Student: A tryptophan flanked by aspartates stands out in this site on a Streptomyces NUDIX hydrolase.

The target sequence is MKEHPETLPRTVFEASLPHGTAWAAVLIRDYRGRVLLLHKTGAGPRSWHLPGGHLDHGEYPVQAALRELSEEAGIAPGNRPLRLIGTDFSLPVRGWTGNRIAYFFDGGRLEVEYMDACVELSSEHDDWDLRAMTEWETLMKPPDAQRIYRLVKAADNGSVAYLHEMGEPA

The starting minibinder is DEEEERKRIARRMIKRLKHLMKELAEARARLDRSDGDDDDDSAAIRAQIAKLEYSIGRIKADMIAQGFTRELLDFLAQ

Tutor: That is the target's Trp128, beside Asp126, Asp127 and Asp129. All structures and substitution effects here are inferred by computation, without measurement. Each round alters the reference, meaning the best binder so far.

Student: What happens with p.Arg16Glu and p.Gln66Asn?

Tutor: Predicted affinity decreases. In the binder's first helix, Arg16 lies against target Asp126 and Asp127, hydrogen-bonding to the Asp126 backbone. In the second helix, Gln66 hydrogen-bonds to target Arg131. The variant has no reliable pose. Glutamate may be repelled by the aspartates, or asparagine may fall short.

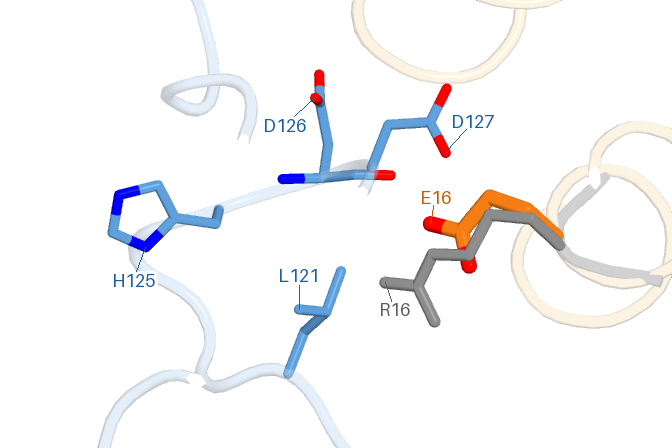
Here p.Arg16Glu is overlaid on the reference pose near target Asp126 and Asp127, with the old side chain gray, the new orange and target residues blue. Only one of the repeated predictions is pictured each time, with dashes for its possible hydrogen bonds; the text counts only contacts that most of the models share.

Student: How about p.Arg8Lys with p.Tyr54Trp?

Tutor: The pair is disfavored by the calculation. Binder Arg8, in the first helix, forms a salt bridge with target Asp116 and touches Val112, while Tyr54, in the second, rests on target Gly42. The variant's placement is uncertain. Lysine keeps the charge but loses arginine's broad hydrogen-bonding tip, and tryptophan adds bulk; either could matter.

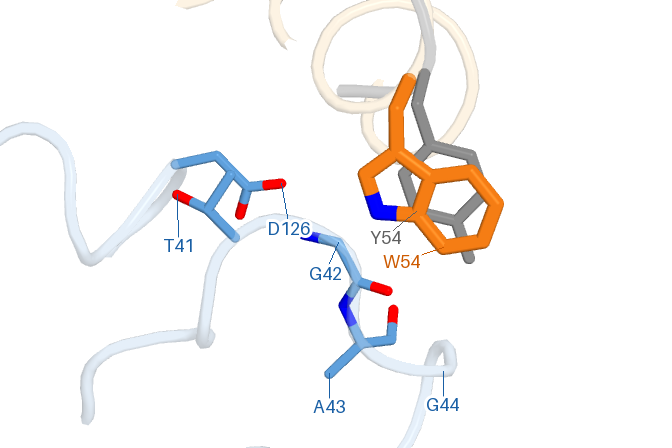
The p.Tyr54Trp substitution is overlaid on the reference pose near target Gly42 and Ala43.

Student: And p.Arg58Tyr alone?

Tutor: It lowers predicted affinity. From the second helix, Arg58 forms salt bridges with target Asp126 and Asp127, and both touches and hydrogen-bonds to His39. With tyrosine, no dependable pose emerges, plausibly because a neutral ring cannot balance those carboxylates.

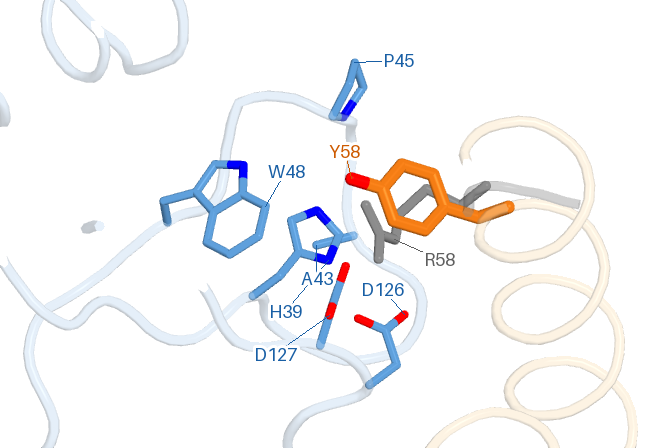
This view shows p.Arg58Tyr with target His39, Asp126 and Asp127.

Student: What about p.Tyr54Asn with p.Arg58Glu?

Tutor: The calculation disfavors them. Asparagine removes the ring resting on target Gly42, and glutamate puts negative charge where arginine meets two target aspartates. The new contacts are unresolved. Despite the pairing, both replacements of Arg58 fit a need for positive charge there.

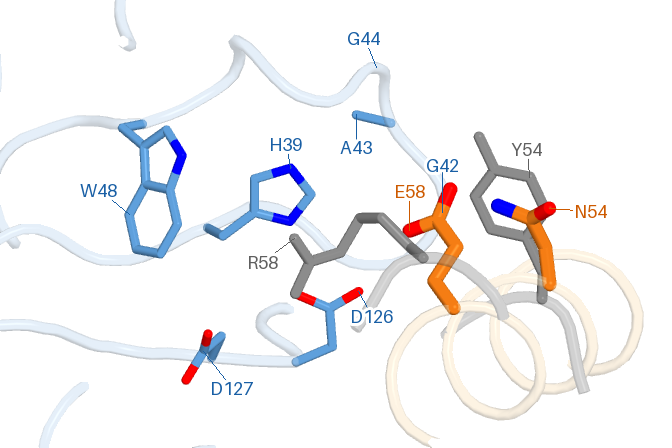
Both p.Tyr54Asn and p.Arg58Glu appear with target His39, Gly42, Asp126 and Asp127.

Student: What do p.Ile9Phe and p.Arg12Lys do?

Tutor: Predicted affinity falls. Both are in the first helix, where Ile9 has no regular target contact. Arg12 bridges target Asp127 and Asp129, lies against Trp128 and hydrogen-bonds to its backbone. The variant cannot be placed confidently. Lysine may not serve so many partners, though phenylalanine could also disturb the binder.

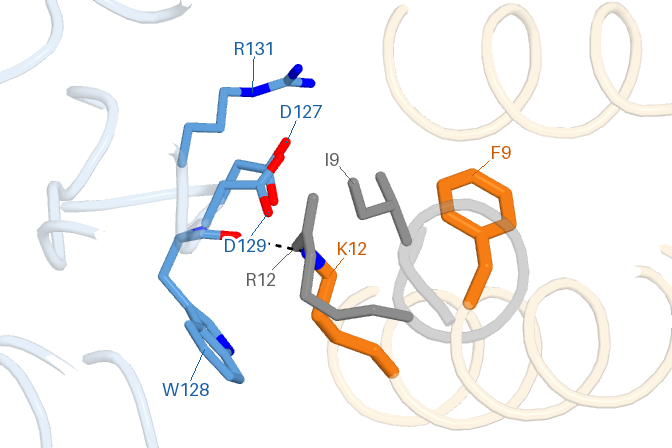
The substitutions p.Ile9Phe and p.Arg12Lys are drawn with target Asp127, Trp128 and Asp129.

Student: How do p.Leu20Val and p.Asp38Gly fare?

Tutor: Predicted affinity increases, and both enter the reference. In the first helix, Leu20 only grazes target Asp126, whereas Val20 settles against it. Binder loop position 38 has no steady contact either way. Binder His19 gains contact with target Leu121 and backbone hydrogen bonds to Ser122 and His125, while Lys15 loses its bond to the Asp116 backbone. The smaller valine may allow closer seating, but neither substitution is isolated.

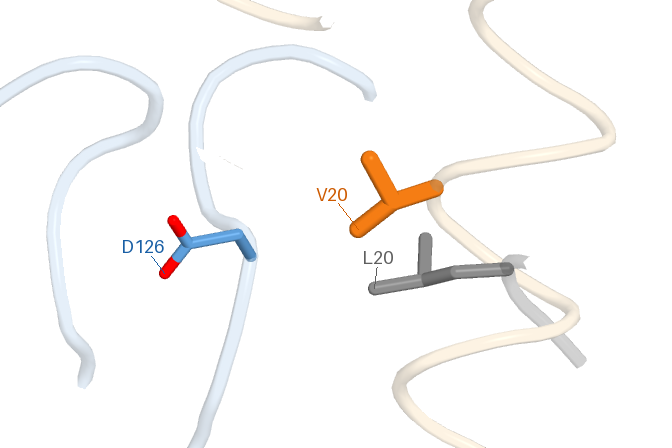
Here p.Leu20Val is shown beside target Asp126.

Student: What comes of p.Lys51Arg with p.Ser55Ala?

Tutor: They are strongly disfavored by the calculation. Both sit in the second helix. Lys51 touches target Gly42, and Ser55 hydrogen-bonds to Asp126 and the Gly42 backbone. No trustworthy pose remains. Alanine lacks the hydroxyl that probably links these parts of the target, although arginine may share responsibility.

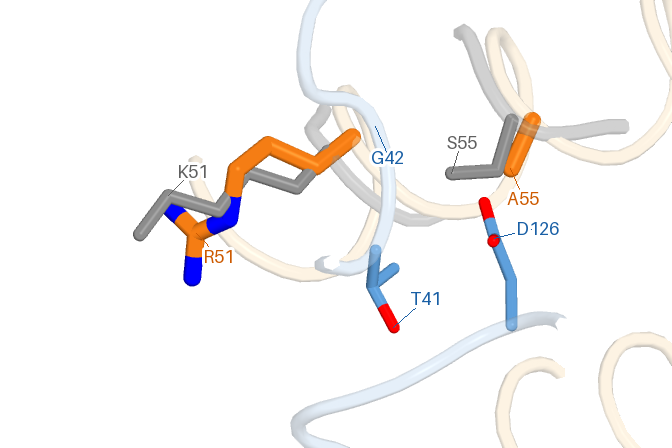
The pair p.Lys51Arg and p.Ser55Ala appears with target Thr41, Gly42 and Asp126.

Student: And p.Arg8Gln?

Tutor: Predicted affinity decreases sharply. Arg8 forms its salt bridge with target Asp116 despite the nearby positive Arg34, and glutamine leaves the pose unresolved. Being shorter and neutral, it cannot make that bridge. With the earlier lysine variant, this suggests arginine's reach or shape may count alongside charge.

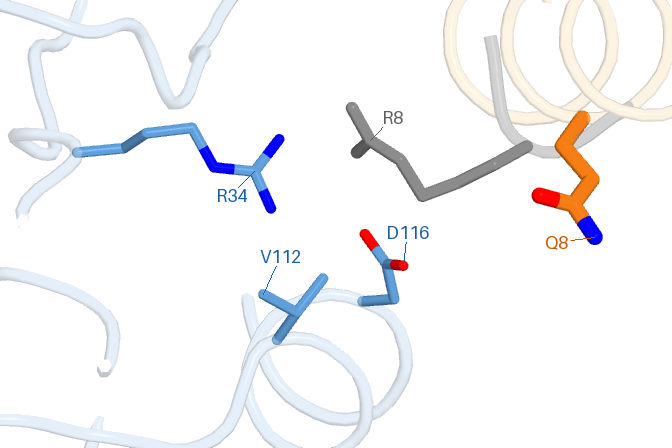
The p.Arg8Gln substitution is overlaid on the reference pose near target Arg34, Val112 and Asp116.

Student: What about p.His19Met with p.Gln66Arg?

Tutor: These are favored by the calculation and carried forward. Met19 gives up histidine's contacts with target Leu121, Ser122 and His125. Gln66 has no steady partner in the reference, but Arg66 forms a salt bridge with target Asp129 and lies against Arg131, despite their like charges. Binder Arg58 regains its bridge to Asp127, while Arg12 loses its bonds to Asp127 and Trp128. The Asp129 bridge may explain the gain, but that is an inference from a pair.

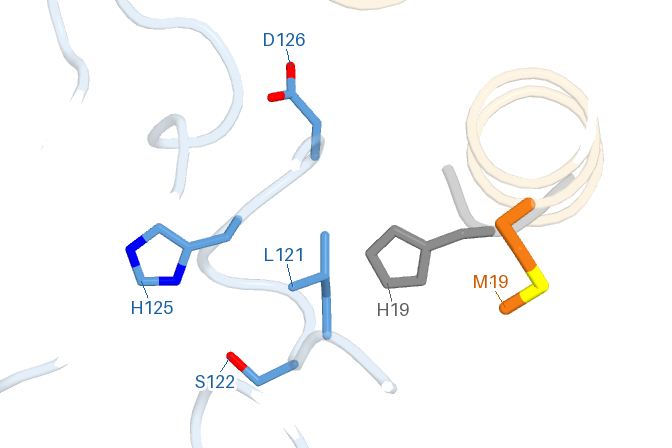
This view shows p.His19Met with target Leu121, Ser122, His125 and Asp126.

Student: How does p.Lys15Arg do?

Tutor: It brings a large decrease in predicted affinity. Lys15, in the first helix, only brushes target Asp116, Ala117 and Val119, and the arginine variant has no settled placement. Such light contacts do not explain the drop; perhaps the broader tip fits poorly.

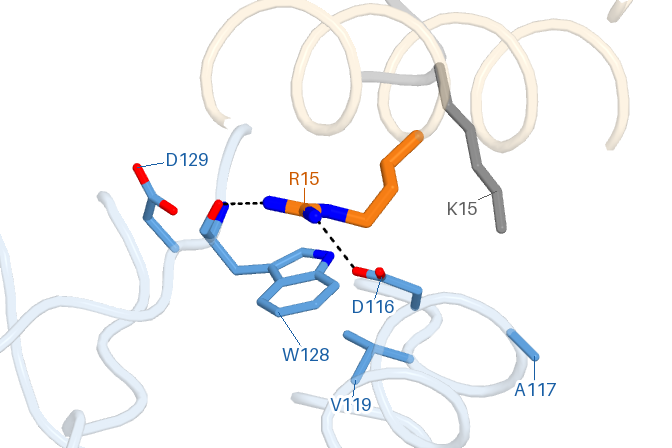
Here p.Lys15Arg is drawn with target Asp116, Ala117 and Val119.

Student: And p.Glu5Lys with p.Arg66Gln?

Tutor: The calculation heavily disfavors that combination. Glu5, in the first helix, pairs with target Arg34, which lysine would repel. Glutamine cannot keep Arg66's salt bridge to target Asp129. The pose becomes uncertain, and the two effects cannot be separated.

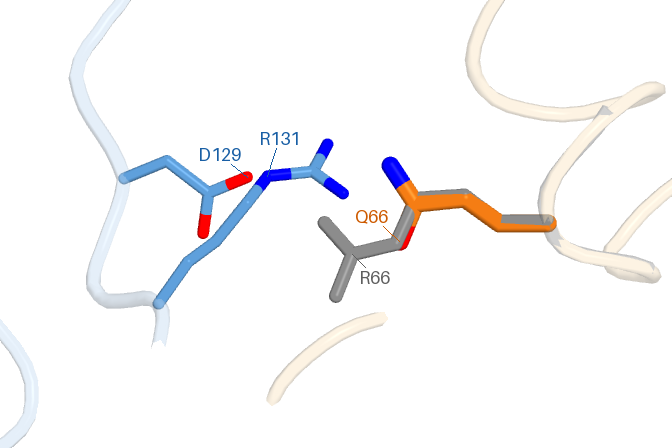
The p.Arg66Gln substitution is overlaid on the reference pose near target Asp129 and Arg131.

Student: What happens with p.Gln48Phe?

Tutor: Predicted affinity increases greatly, and this becomes the reference. Gln48, in the second helix, has no consistent target contact, and Phe48 just skims target Thr41 and Ser123. The ring might shield the interface edge or steady the binder, but these contacts hardly account for so large a gain.

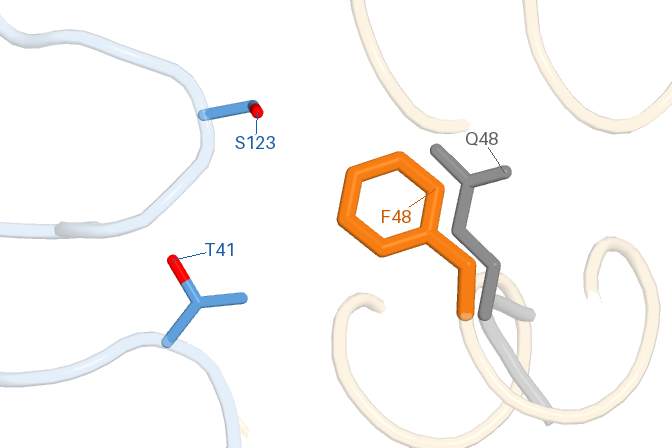
This view shows p.Gln48Phe with target Thr41 and Ser123.

Student: How about p.Glu2Ala with p.Arg16Met?

Tutor: Predicted affinity is essentially unchanged, so the reference stays. Binder position 2 makes no steady contact before or after. Arg16 now rests on target Leu121; Met16 keeps that contact and adds Asp127 and Trp128. Binder Met19 gains contacts too, but Asp62 loses its salt bridge to target Arg131. Position 16 apparently can do without positive charge here, even though the earlier glutamate variant is disfavored.

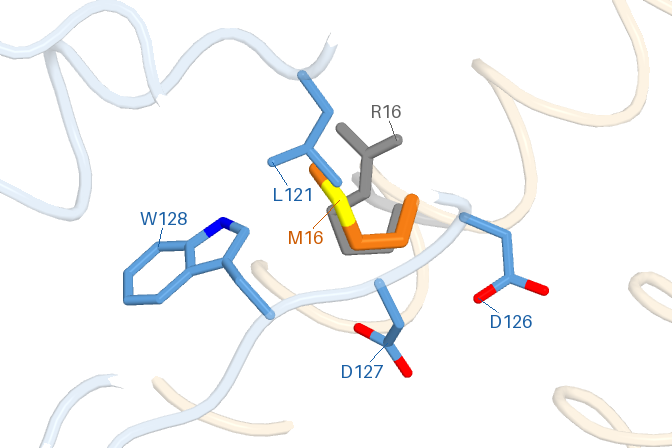
Here p.Arg16Met appears with target Leu121, Asp126, Asp127 and Trp128.

Student: And p.Ser55Tyr?

Tutor: It is strongly disfavored by the calculation. Ser55 hydrogen-bonds to target Gly42 and Asp126, whereas tyrosine yields no convincing pose. Its hydroxyl sits beyond a bulky ring, probably too far out. Together with the alanine variant, this suggests a small polar side chain belongs here.

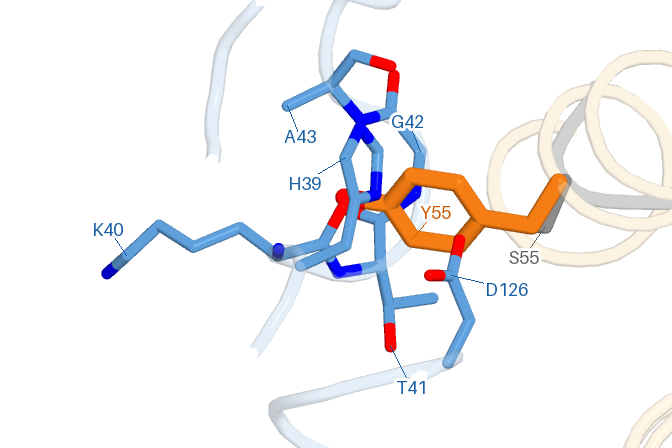
The p.Ser55Tyr substitution is overlaid on the reference pose near target Gly42 and Asp126.

Student: What do p.Asp1Gly and p.Thr69Ser do?

Tutor: Predicted affinity drops steeply. Neither position, at the binder's N-terminus and in its third helix, steadily contacts the target before or after. Binder Arg16 gains contact with target Asp126, while Asp62 and Arg66 lose their bridge and packing, respectively, with Arg131. The same losses accompany the neutral round, so the contacts leave this decrease unexplained.

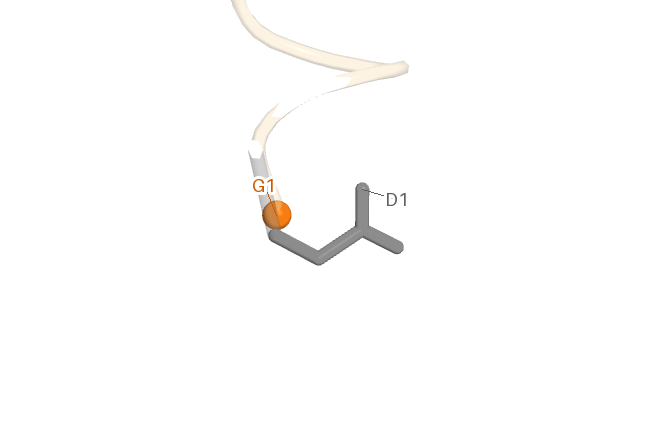
The p.Asp1Gly substitution is shown with no target residue close enough to draw.

Student: Which design is best overall?

Tutor: The one carrying p.His19Met, p.Leu20Val, p.Asp38Gly, p.Gln48Phe and p.Gln66Arg. Its interface is confidently modelled, and its predicted affinity is far above the starting design's.

Its sequence is DEEEERKRIARRMIKRLKMVMKELAEARARLDRSDGDGDDDSAAIRAFIAKLEYSIGRIKADMIARGFTRELLDFLAQ

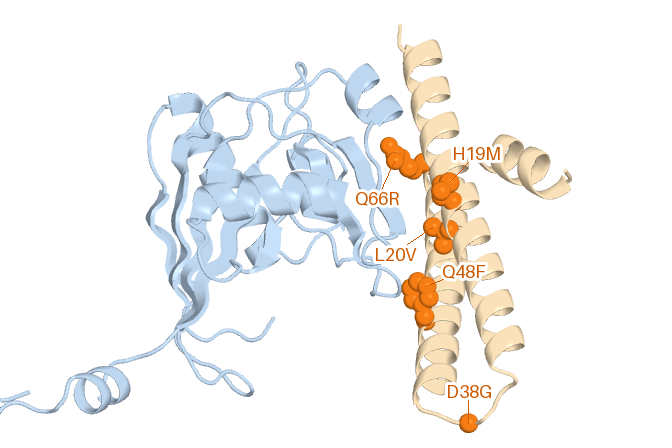
The final complex has the target in pale blue and the binder in pale orange, with side chains that differ from the start as orange spheres.

Student: So what does this target want from a binder?

Tutor: The predictions favor arginines facing its aspartates: Arg8 at Asp116, Arg58 at Asp126 and Asp127, Arg12 at Asp127 and Asp129, and Arg66 at Asp129. Binder Glu5 and Asp62 complement target Arg34 and Arg131. They also favor small, polar Ser55 between target Gly42 and Asp126, lysine at binder position 15 and phenylalanine at 48. Val20 against target Asp126 and Tyr54 against Gly42 supply packing.

Support is clearest at binder positions 8, 15, 48, 55 and 58, where substitutions stand alone; the rest depends on pairs or modelled contacts. The calculations argue against removing charge at 8 or 58, adding acids opposite the aspartates, enlarging Ser55, or assuming that lysine and arginine are interchangeable.